# Fitting an antibody to the WH1 domain of Las17

A lysine stands out on a loop of the target, directly after a tyrosine, a proline and an aspartate, with aromatic and acidic residues making up much of the remaining site. The target is the WH1 domain of proline-rich protein Las17 from Saccharomyces cerevisiae, and the binder is an antibody Fv. Every structure and binding outcome here comes from computation, and none from experiment.

Target sequence: LPKASNKIIDVTVARLYIAYPDKNEWQYTGLSGALALVDDLVGNTFFLKLVDINGHRGVIWDQELYVNFEYYQDRTFFHTFEMEECFAGLLFVDINEASHFLKRVQKRERYA

Starting design: VH: QVQLVQSGAEVKKPGASVKVSCKASGYTFTRYLMHWVRQAPGQGLEWMGRIDPGYGTTKYAPRLQDRVTMTRDTSTSTVYMELSSLRSEDTAVYYCARRKKGGFDYWGQGTTVTVSS VL: DVVMTQSPLSLPVTLGQPASISCKSSQSLLDQFGKNRLNWFQQRPGQSPRRLIYEASKRASGVPDRFSGSGSGTDFTLKISRVEAEDVGVYYCMQTRQLRPTFGQGTRLEIK

Folding the sequences together gives this model.
Amino acid sequence: LPKASNKIIDVTVARLYIAYPDKNEWQYTGLSGALALVDDLVGNTFFLKLVDINGHRGVIWDQELYVNFEYYQDRTFFHTFEMEECFAGLLFVDINEASHFLKRVQKRERYA
Amino acid sequence: QVQLVQSGAEVKKPGASVKVSCKASGYTFTRYLMHWVRQAPGQGLEWMGRIDPGYGTTKYAPRLQDRVTMTRDTSTSTVYMELSSLRSEDTAVYYCARRKKGGFDYWGQGTTVTVSS
Amino acid sequence: DVVMTQSPLSLPVTLGQPASISCKSSQSLLDQFGKNRLNWFQQRPGQSPRRLIYEASKRASGVPDRFSGSGSGTDFTLKISRVEAEDVGVYYCMQTRQLRPTFGQGTRLEIK
């Protein structure tokens, strides 16, 4: 992530799940790694980025957090939101980091 | 036996609001999204939006976003769709439909809303 | 939005003869699990729609085996092997490859 165009607000470790075609039908995507909350300074928007920590693939998944994006805590270790094509879930390893991450996501405009 | 039973027909004047109910039975109400679809006379199907009865969250069609509100009451297993600032083009049959297996497996019987001056 | 285009829009058929309805999407409906997220509905005169087919080819419960669906990606077909009087109505395709569904315009099936 180029530092000149990206500000990392928070980083943790998570696994990405999707629920598709319907809610509550969770399946692990096989994608896990460093989950970052990023302020995209060029695009004037925020992203969730999942970065591979076990290989050389870099960013393996991302999601824009546009202005009215809704992000929910389903469980202390599991946060959910809706994407265009599916429901997404982030399973956190550390519940204290999950709580901290949630606060940063919900108050992200403060860190811009 | 899944059932979706809607409230009765409504006649409204332009500028008014209408609130249609859809009572679900025969399944766990909070596990499935509920969608609303309308059909103007002689026309096709138009998606209006959906509600997650568990979280209470909604998504609306962009064309209707400023005028539609969907709510639910988990104690009665009922969803509501309210459309405000009614126009004659809102005359339609309004359906609720349960989302399952990537589609709508059960539909309500429909509620006719007529908007006339 | 994913645009769904049906043809023909009007389909007169002789009783006992086959019928075929085409549905084309502006984007592929094939998901990451190898499933085509295409539904077919039947709406008899004066009635609510009824699901006939999901995942492009799977019959919903209680649907007679004379109804079949086929196709993949962007091109889909609903077939009725022998049209019966009760098959009169309007047929709609609908995609849920995206969570926001979109419908085809409908095909009116009539007995000539």

Numbering runs sequentially along each chain, without an antibody scheme. Binder residues are marked heavy or light. Each round mutates the working design, the best so far, and is compared with it.

## Round 1: heavy D52N

Heavy Asp52, in CDR-H2, lies against target Lys23 and forms a salt bridge with it. Heavy D52N would impair predicted recognition of the target. True?

True, predicted recognition is severely impaired, and no reliable pose emerges. Asparagine keeps the size but removes the charge, which suggests that the salt bridge anchors the complex. The starting design stays.

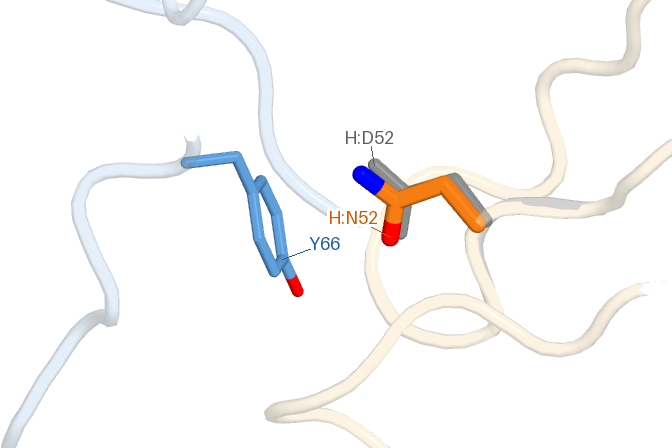
Heavy D52N near target Tyr66, with the old binder laid onto the new pose, the old side chain gray, the new one orange and the target blue. Throughout, dashed lines are the polar contacts of just the one model drawn; the text counts only contacts that most of the models share.

## Round 2: heavy T30Y/T57Y/K100N

Heavy Thr30 hydrogen-bonds through its backbone to target Lys23, heavy Thr57 rests on target Tyr72, and heavy Lys100 grazes target Asp22. Which way does heavy T30Y/T57Y/K100N shift predicted affinity?

Probably downward, so the mutations are dropped. The pose is uncertain; two bulky tyrosines may crowd the interface, but no single mutation can be blamed.

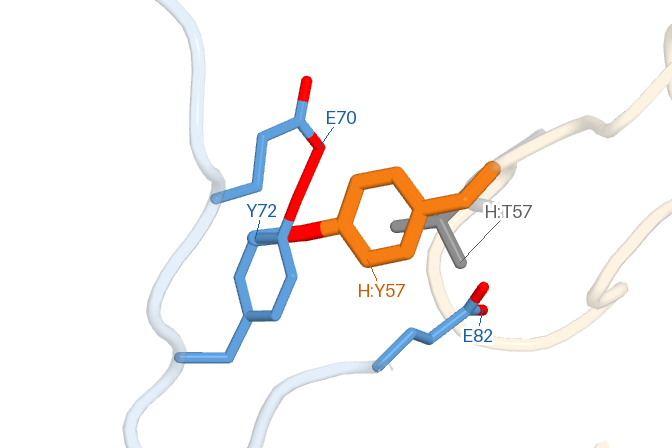
Heavy T57Y with target Glu70, Tyr72 and Glu82.

## Round 3: heavy R31D/D52L, light F33S

Heavy Arg31 skims target Lys23 and Asn24, heavy Asp52 pairs with that lysine, and light Phe33 covers target Ile18, Tyr20 and Gln27. Do these mutations make the modelled association less stable?

Yes, far less stable, and they are discarded. The binder has no dependable placement. Losing the charge at heavy 52 could suffice, as in round 1, and removing the aromatic ring may add to the cost.

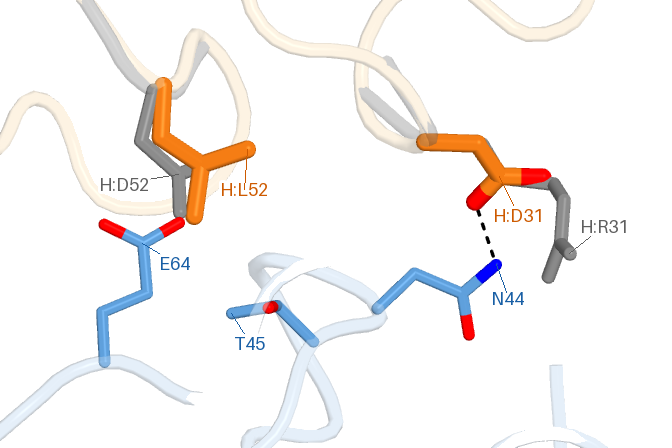
Heavy D52L and R31D near target Asn44, Thr45 and Glu64, with the old binder overlaid on the new pose.

## Round 4: heavy G54K/K100L, light R97E

Heavy Gly54 and Lys100 brush target Lys23 and Asp22 respectively, while light Arg97 forms a salt bridge with target Glu85. These mutations would impair predicted recognition. True?

True, predicted recognition suffers, and the starting design stands. No clear pose shows why, though a glutamate at light 97 could be repelled by the target's acidic loop.

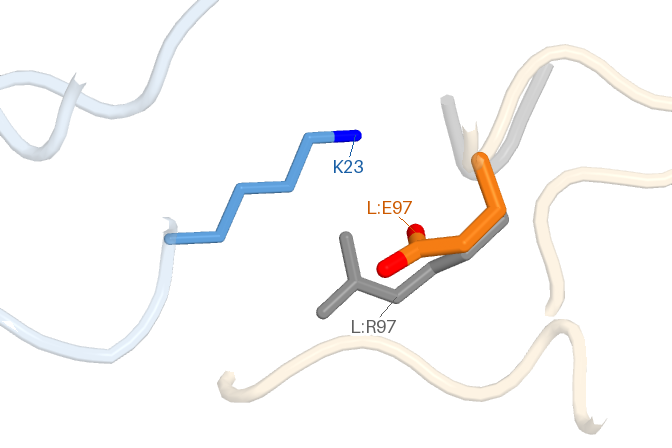
Light R97E near target Lys23, with the old binder overlaid on the new pose.

## Round 5: heavy T57F/K100Y, light T96R

Heavy Thr57 meets target Tyr72, heavy Lys100 just reaches target Asp22, and the backbone of light Thr96 hydrogen-bonds to target Tyr20. Where do these mutations send affinity?

Downward; predicted affinity drops, and none is kept. All three add bulk, so crowding is plausible, but the pose is too uncertain to locate a clash.

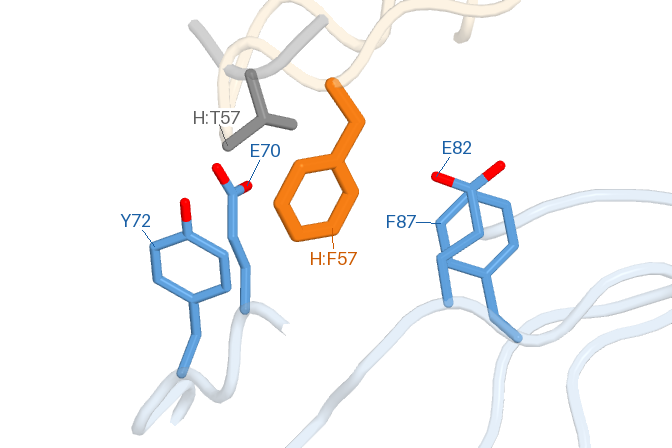
Heavy T57F with target Glu70, Tyr72, Glu82 and Phe87.

## Round 6: heavy Y32E

Heavy Tyr32, in CDR-H1, makes only glancing contact with target Lys23. Does heavy Y32E make the modelled association less stable?

No, predicted stability is about the same, and tyrosine stays. The glutamate finds no lasting partner, suggesting that this position contributes little directly, although the binder adopts a different pose.

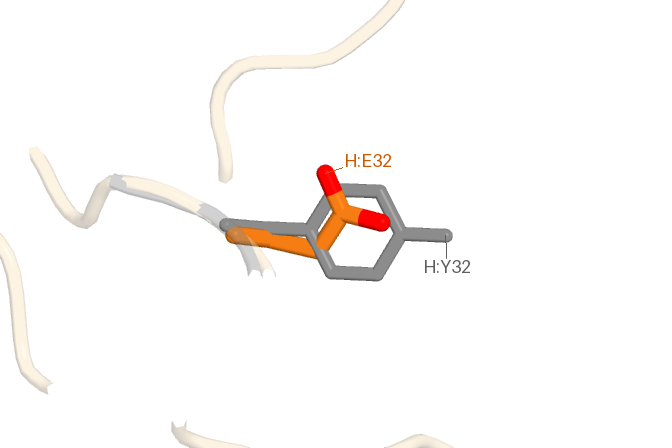
Heavy Y32E, with the old binder overlaid on the new pose and no target residue close enough to draw.

## Round 7: light R97A/Q98V/L99H

In CDR-L3, light Arg97 pairs with target Glu85 and light Gln98 hydrogen-bonds to target Glu84. Light Leu99 nestles among target Glu82 and Glu84 through Phe87, bonding backbone to backbone with Glu84. Replacing all three would impair predicted recognition. True?

True, predicted recognition weakens, and the loop is left as it was. No trustworthy pose results. Lost charge pairing, hydrogen bonding and leucine packing could each contribute.

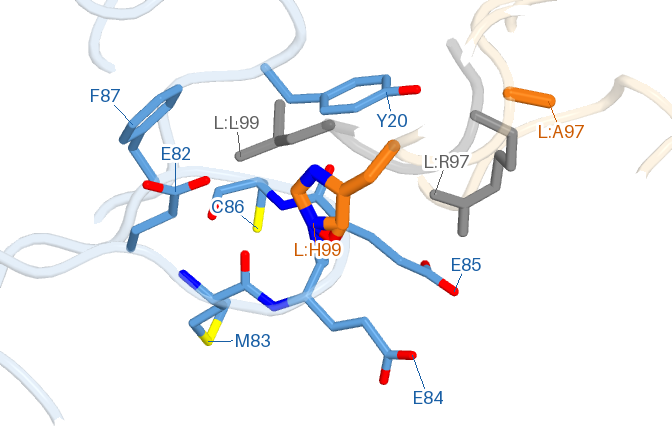
Light L99H and R97A with target Tyr20 and Glu82 through Phe87.

## Round 8: heavy Y55N/R99W, light R37M

Heavy Tyr55 hydrogen-bonds to target Asp74. Heavy Arg99, in CDR-H3, bonds to the backbone of target Pro21 and pairs with target Asp22, while light Arg37 lies on target Tyr20 and Pro21. Which way do these mutations shift affinity?

Upward; predicted affinity rises, and all three enter the working design. Heavy Trp99 keeps the backbone bond and both presses on and hydrogen-bonds to target Asp22. Light Met37 retains the arginine's contacts, while heavy Asn55 holds none. Uncharged packing may suit this target loop, though the credit cannot be divided.

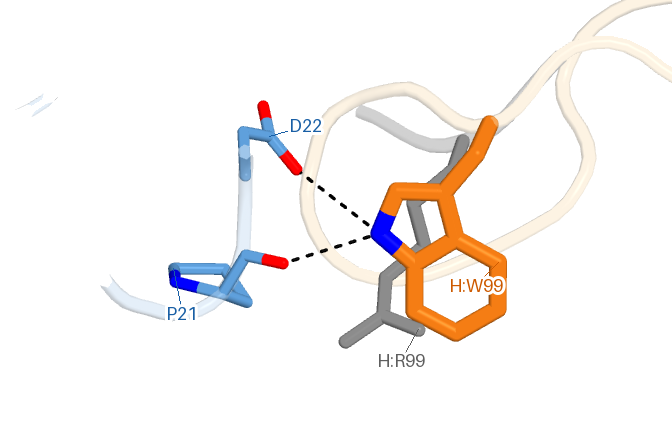
Heavy R99W with target Pro21 and Asp22.

## Round 9: heavy G54K/N55Y, light M37R

Heavy Gly54 and Asn55 have no steady partners, and light Met37 rests on target Tyr20 and Pro21. Do these mutations make the modelled association less stable?

No, predicted stability is about level, and they are not adopted. Heavy Lys54 forms a salt bridge with target Asp74, heavy Tyr55 engages target Tyr72 and Asp74, and light Arg37 keeps only target Pro21. Losses elsewhere, including heavy Leu33 against target Phe87, may cancel the gains.

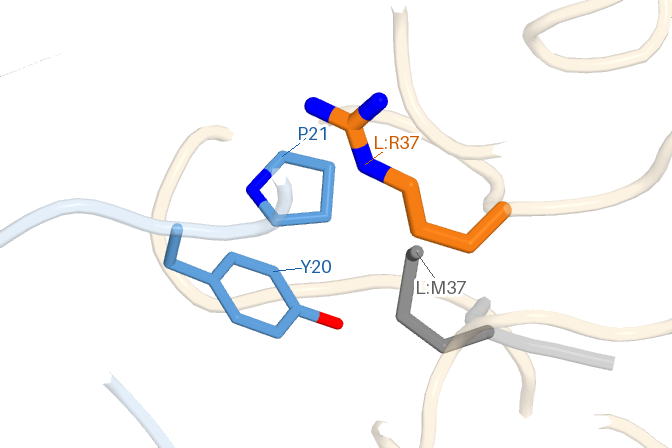
Light M37R with target Tyr20 and Pro21.

## Round 10: light L99F

Light Leu99 fits against target Glu82, Glu85, Cys86 and Phe87 and shares a backbone hydrogen bond with target Glu84. Light L99F would impair predicted recognition. True?

Probably true, so leucine stays. The ring touches all those residues and target Tyr20 as well, but the backbone bond disappears. A larger side chain may hold the two backbones apart.

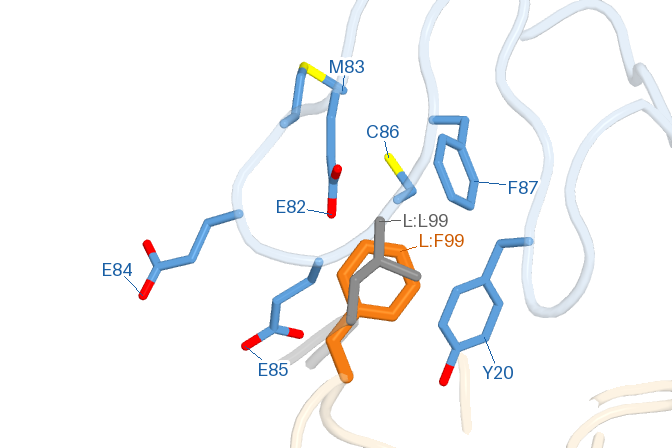
Light L99F with target Tyr20 and Glu82 through Phe87.

## Round 11: heavy R31D/G54K, light M37R

Heavy Arg31 grazes target Lys23, heavy Gly54 has no steady contact, and light Met37 covers target Tyr20 and Pro21. In which direction do these mutations move affinity?

Neither; predicted affinity is about unchanged, and the working design stands. Heavy Asp31 bonds through its backbone to target Asn24, and light Arg37 preserves the packing. Here heavy Lys54 sits near target Arg75, where repulsion may offset any benefit.

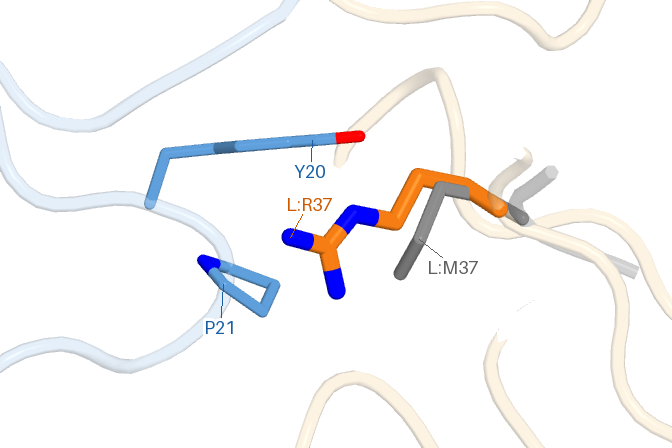
Light M37R beside target Tyr20 and Pro21.

## Round 12: light L99Y

Light Leu99 still lies along the target's acidic loop, bonded to the backbone of target Glu84. Does light L99Y make the modelled association less stable?

Yes, predicted stability falls, and leucine is retained. The tyrosine holds no steady contact, and light Met37 loses target Tyr20. Together with round 10, this suggests that aromatic rings fit poorly here.

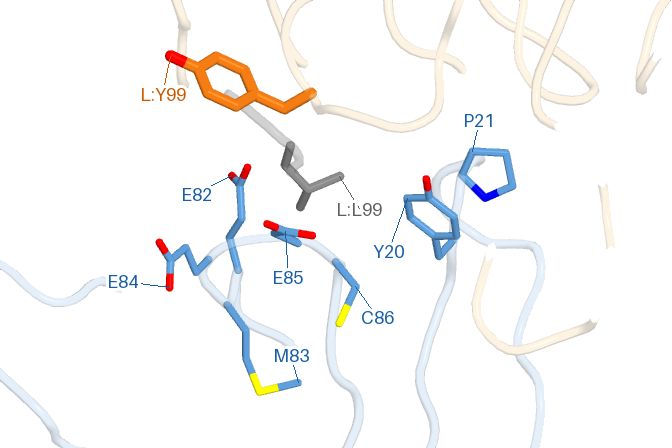
Light L99Y with target Tyr20, Pro21 and Glu82 through Cys86.

## Round 13: heavy R31D, light M37R/L99G

Heavy Arg31 skims target Lys23, light Met37 meets target Tyr20 and Pro21, and light Leu99 lines the acidic loop. These mutations would impair predicted recognition. True?

True, predicted recognition declines, and the set is dropped. No convincing pose forms. The first two mutations are tolerated in round 11, so suspicion falls on glycine, which removes the packing side chain and may loosen CDR-L3.

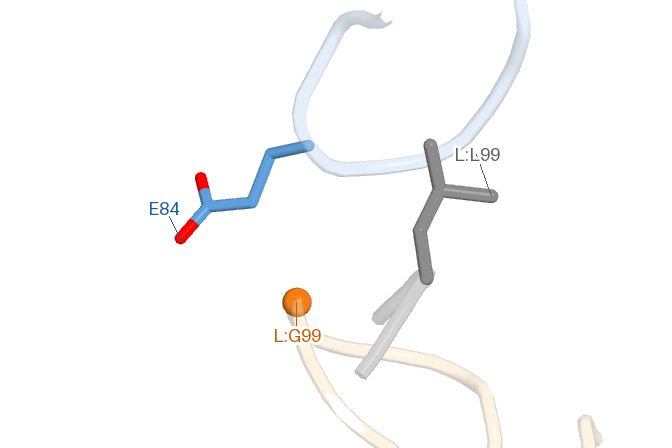
Light L99G near target Glu84, with the old binder overlaid on the new pose.

## Round 14: heavy R31D/N55Y/W99L

Heavy Arg31 brushes target Lys23, heavy Asn55 lacks a partner, and heavy Trp99 hydrogen-bonds to target Pro21 and Asp22, leaning on the latter. Which way do these mutations shift affinity?

Upward; predicted affinity rises, and all three are carried forward. Heavy Leu99 fits against target Pro21 and Asp22 without hydrogen bonds. Heavy Tyr55 rests on target Tyr72 and bonds to target Asp74, while heavy Asp31 stays peripheral.

Light Thr96 now reaches target Pro21 and the light Gln98 backbone bonds to target Tyr20, though light Arg97 loses its salt bridge. The compact leucine may let the target loop settle differently, but its effect is not isolated.

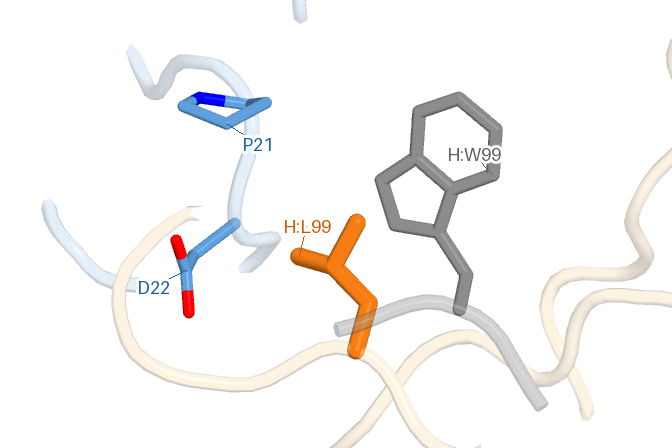
Heavy W99L with target Pro21 and Asp22.

## Round 15: light T96R

Light Thr96 sits against target Pro21, its backbone bonded to target Tyr20. Does light T96R make the modelled association less stable?

Yes, predicted stability falls sharply, and threonine stays. The arginine bonds to the backbone of target Pro21, but heavy Leu99 loses its packing and heavy Tyr55 leaves target Tyr72. The long side chain seems to push the interface out of register.

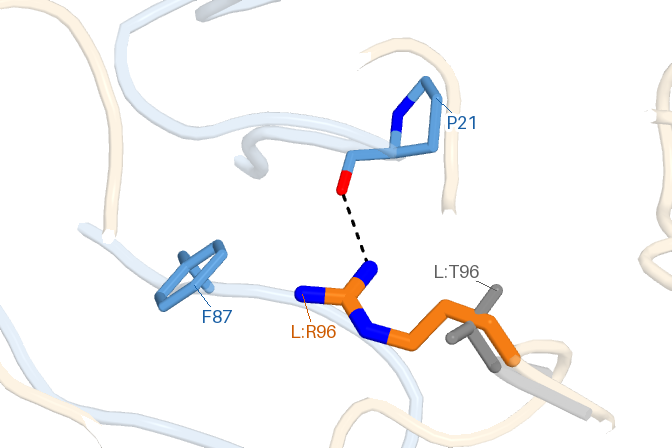
Light T96R near target Pro21 and Phe87, with the old binder overlaid on the new pose.

## Round 16: heavy Y55R/K100E, light Q98E

Heavy Tyr55 engages target Tyr72 and Asp74, heavy Lys100 grazes target Asp22, and the light Gln98 backbone bonds to target Tyr20. Where do these mutations send affinity?

In neither direction; predicted affinity holds, and none is adopted. Heavy Arg55 lies on target Tyr72 and Phe87 and hydrogen-bonds to target Thr80. Both glutamates keep their predecessors' contacts, which, being marginal or made by backbone, probably depend little on the side chain.

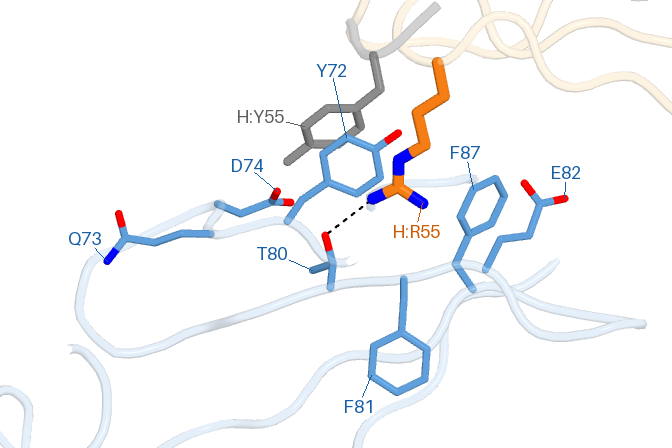
Heavy Y55R with target residues including Tyr72, Asp74, Thr80 and Phe87.

## Round 17: heavy D52F, light T96E/Q98L

Heavy Asp52 pairs with target Lys23. Light Thr96 touches target Pro21 and, like light Gln98, bonds through its backbone to target Tyr20. Which way do these mutations move affinity?

Steeply downward in the prediction, so they are discarded. The pose is unresolved. Removing the lysine's acidic partner is again a likely cause, though the light mutations may contribute.

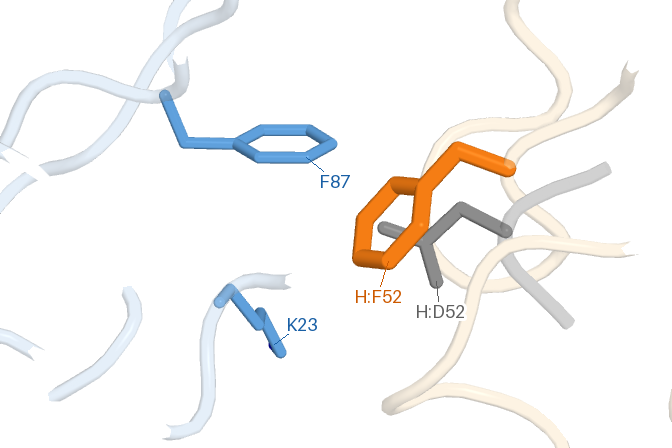
Heavy D52F with target Lys23 and Phe87.

## Round 18: heavy Y55R

Heavy Tyr55 rests on target Tyr72 and hydrogen-bonds to target Asp74. Does heavy Y55R alone make the modelled association less stable?

No, predicted stability is about the same, and tyrosine remains. Arginine lies along target Tyr72, forms a salt bridge with target Asp74 and bonds to target Thr80. Either residue apparently supplies a packing surface with a polar tip.

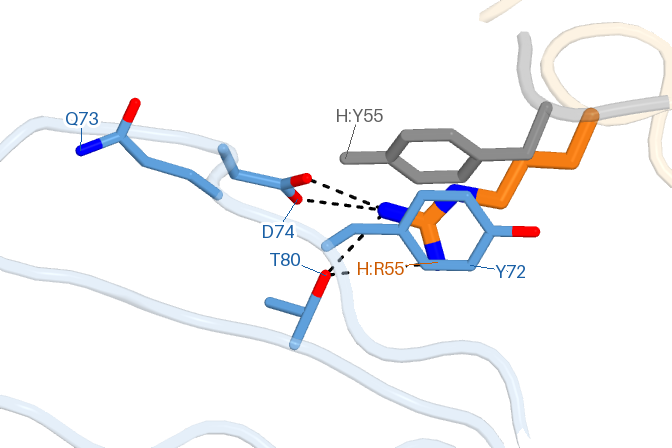
Heavy Y55R with target Tyr72, Gln73, Asp74 and Thr80.

## Round 19: heavy G54K

Heavy Gly54, in CDR-H2, only brushes target Lys23. Heavy G54K would impair predicted recognition. True?

Not true; predicted recognition improves, and the mutation is kept. The lysine forms a salt bridge with target Asp74, the likely source of the gain. Rounds 4, 9 and 11 include it without a net benefit, so its surroundings or companion mutations probably mask its value there.

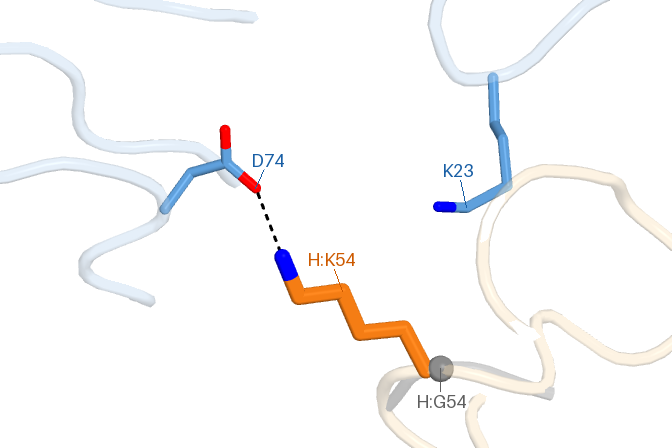
Heavy G54K with target Lys23 and Asp74.

## What this target wants from a binder

The best design is that of round 19, differing from the start by heavy R31D/G54K/R99L and light R37M. It is predicted to bind far better than the start, with moderate confidence in the modelled interface.

Final design: VH: QVQLVQSGAEVKKPGASVKVSCKASGYTFTDYLMHWVRQAPGQGLEWMGRIDPKYGTTKYAPRLQDRVTMTRDTSTSTVYMELSSLRSEDTAVYYCARLKKGGFDYWGQGTTVTVSS VL: DVVMTQSPLSLPVTLGQPASISCKSSQSLLDQFGKNMLNWFQQRPGQSPRRLIYEASKRASGVPDRFSGSGSGTDFTLKISRVEAEDVGVYYCMQTRQLRPTFGQGTRLEIK

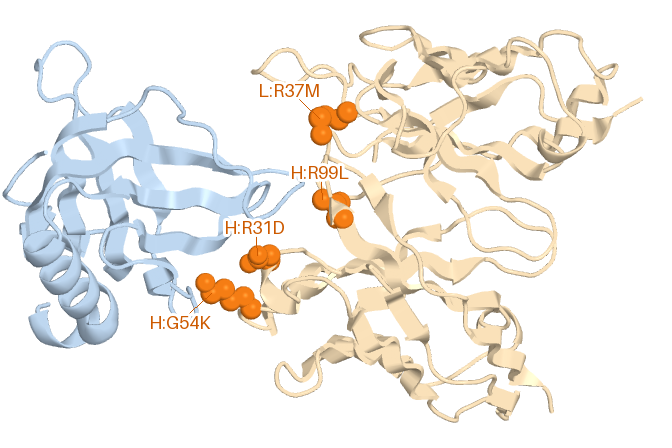
The final complex, with the target pale blue, the binder pale orange and side chains that differ from the start as orange spheres.

Above all, the predictions favor an aspartate at heavy 52 facing target Lys23; every variant lacking it fares far worse. Backbone hydrogen bonds from heavy 30, 31, 101 and 102 hold the same target loop. Around target Pro21, the favored combination is uncharged and modest in size: heavy Leu99, light Met37 and light Thr96.

On the target's strands, the predictions favor lysine at heavy 54 for target Asp74, and tyrosine or arginine at heavy 55 against target Tyr72. Heavy Arg50 pairs with target Glu82 and heavy Leu33 touches target Lys23 and Phe87, though neither is varied. Leucine is preferred at light 99, even though the final model retains only its backbone bond to target Tyr20.

The predictions argue against removing the charge at heavy 52, placing arginine at light 96, or putting tyrosine, and probably phenylalanine or glycine, at light 99. Aromatic residues at heavy 57 also look unpromising, but they appear only alongside other mutations.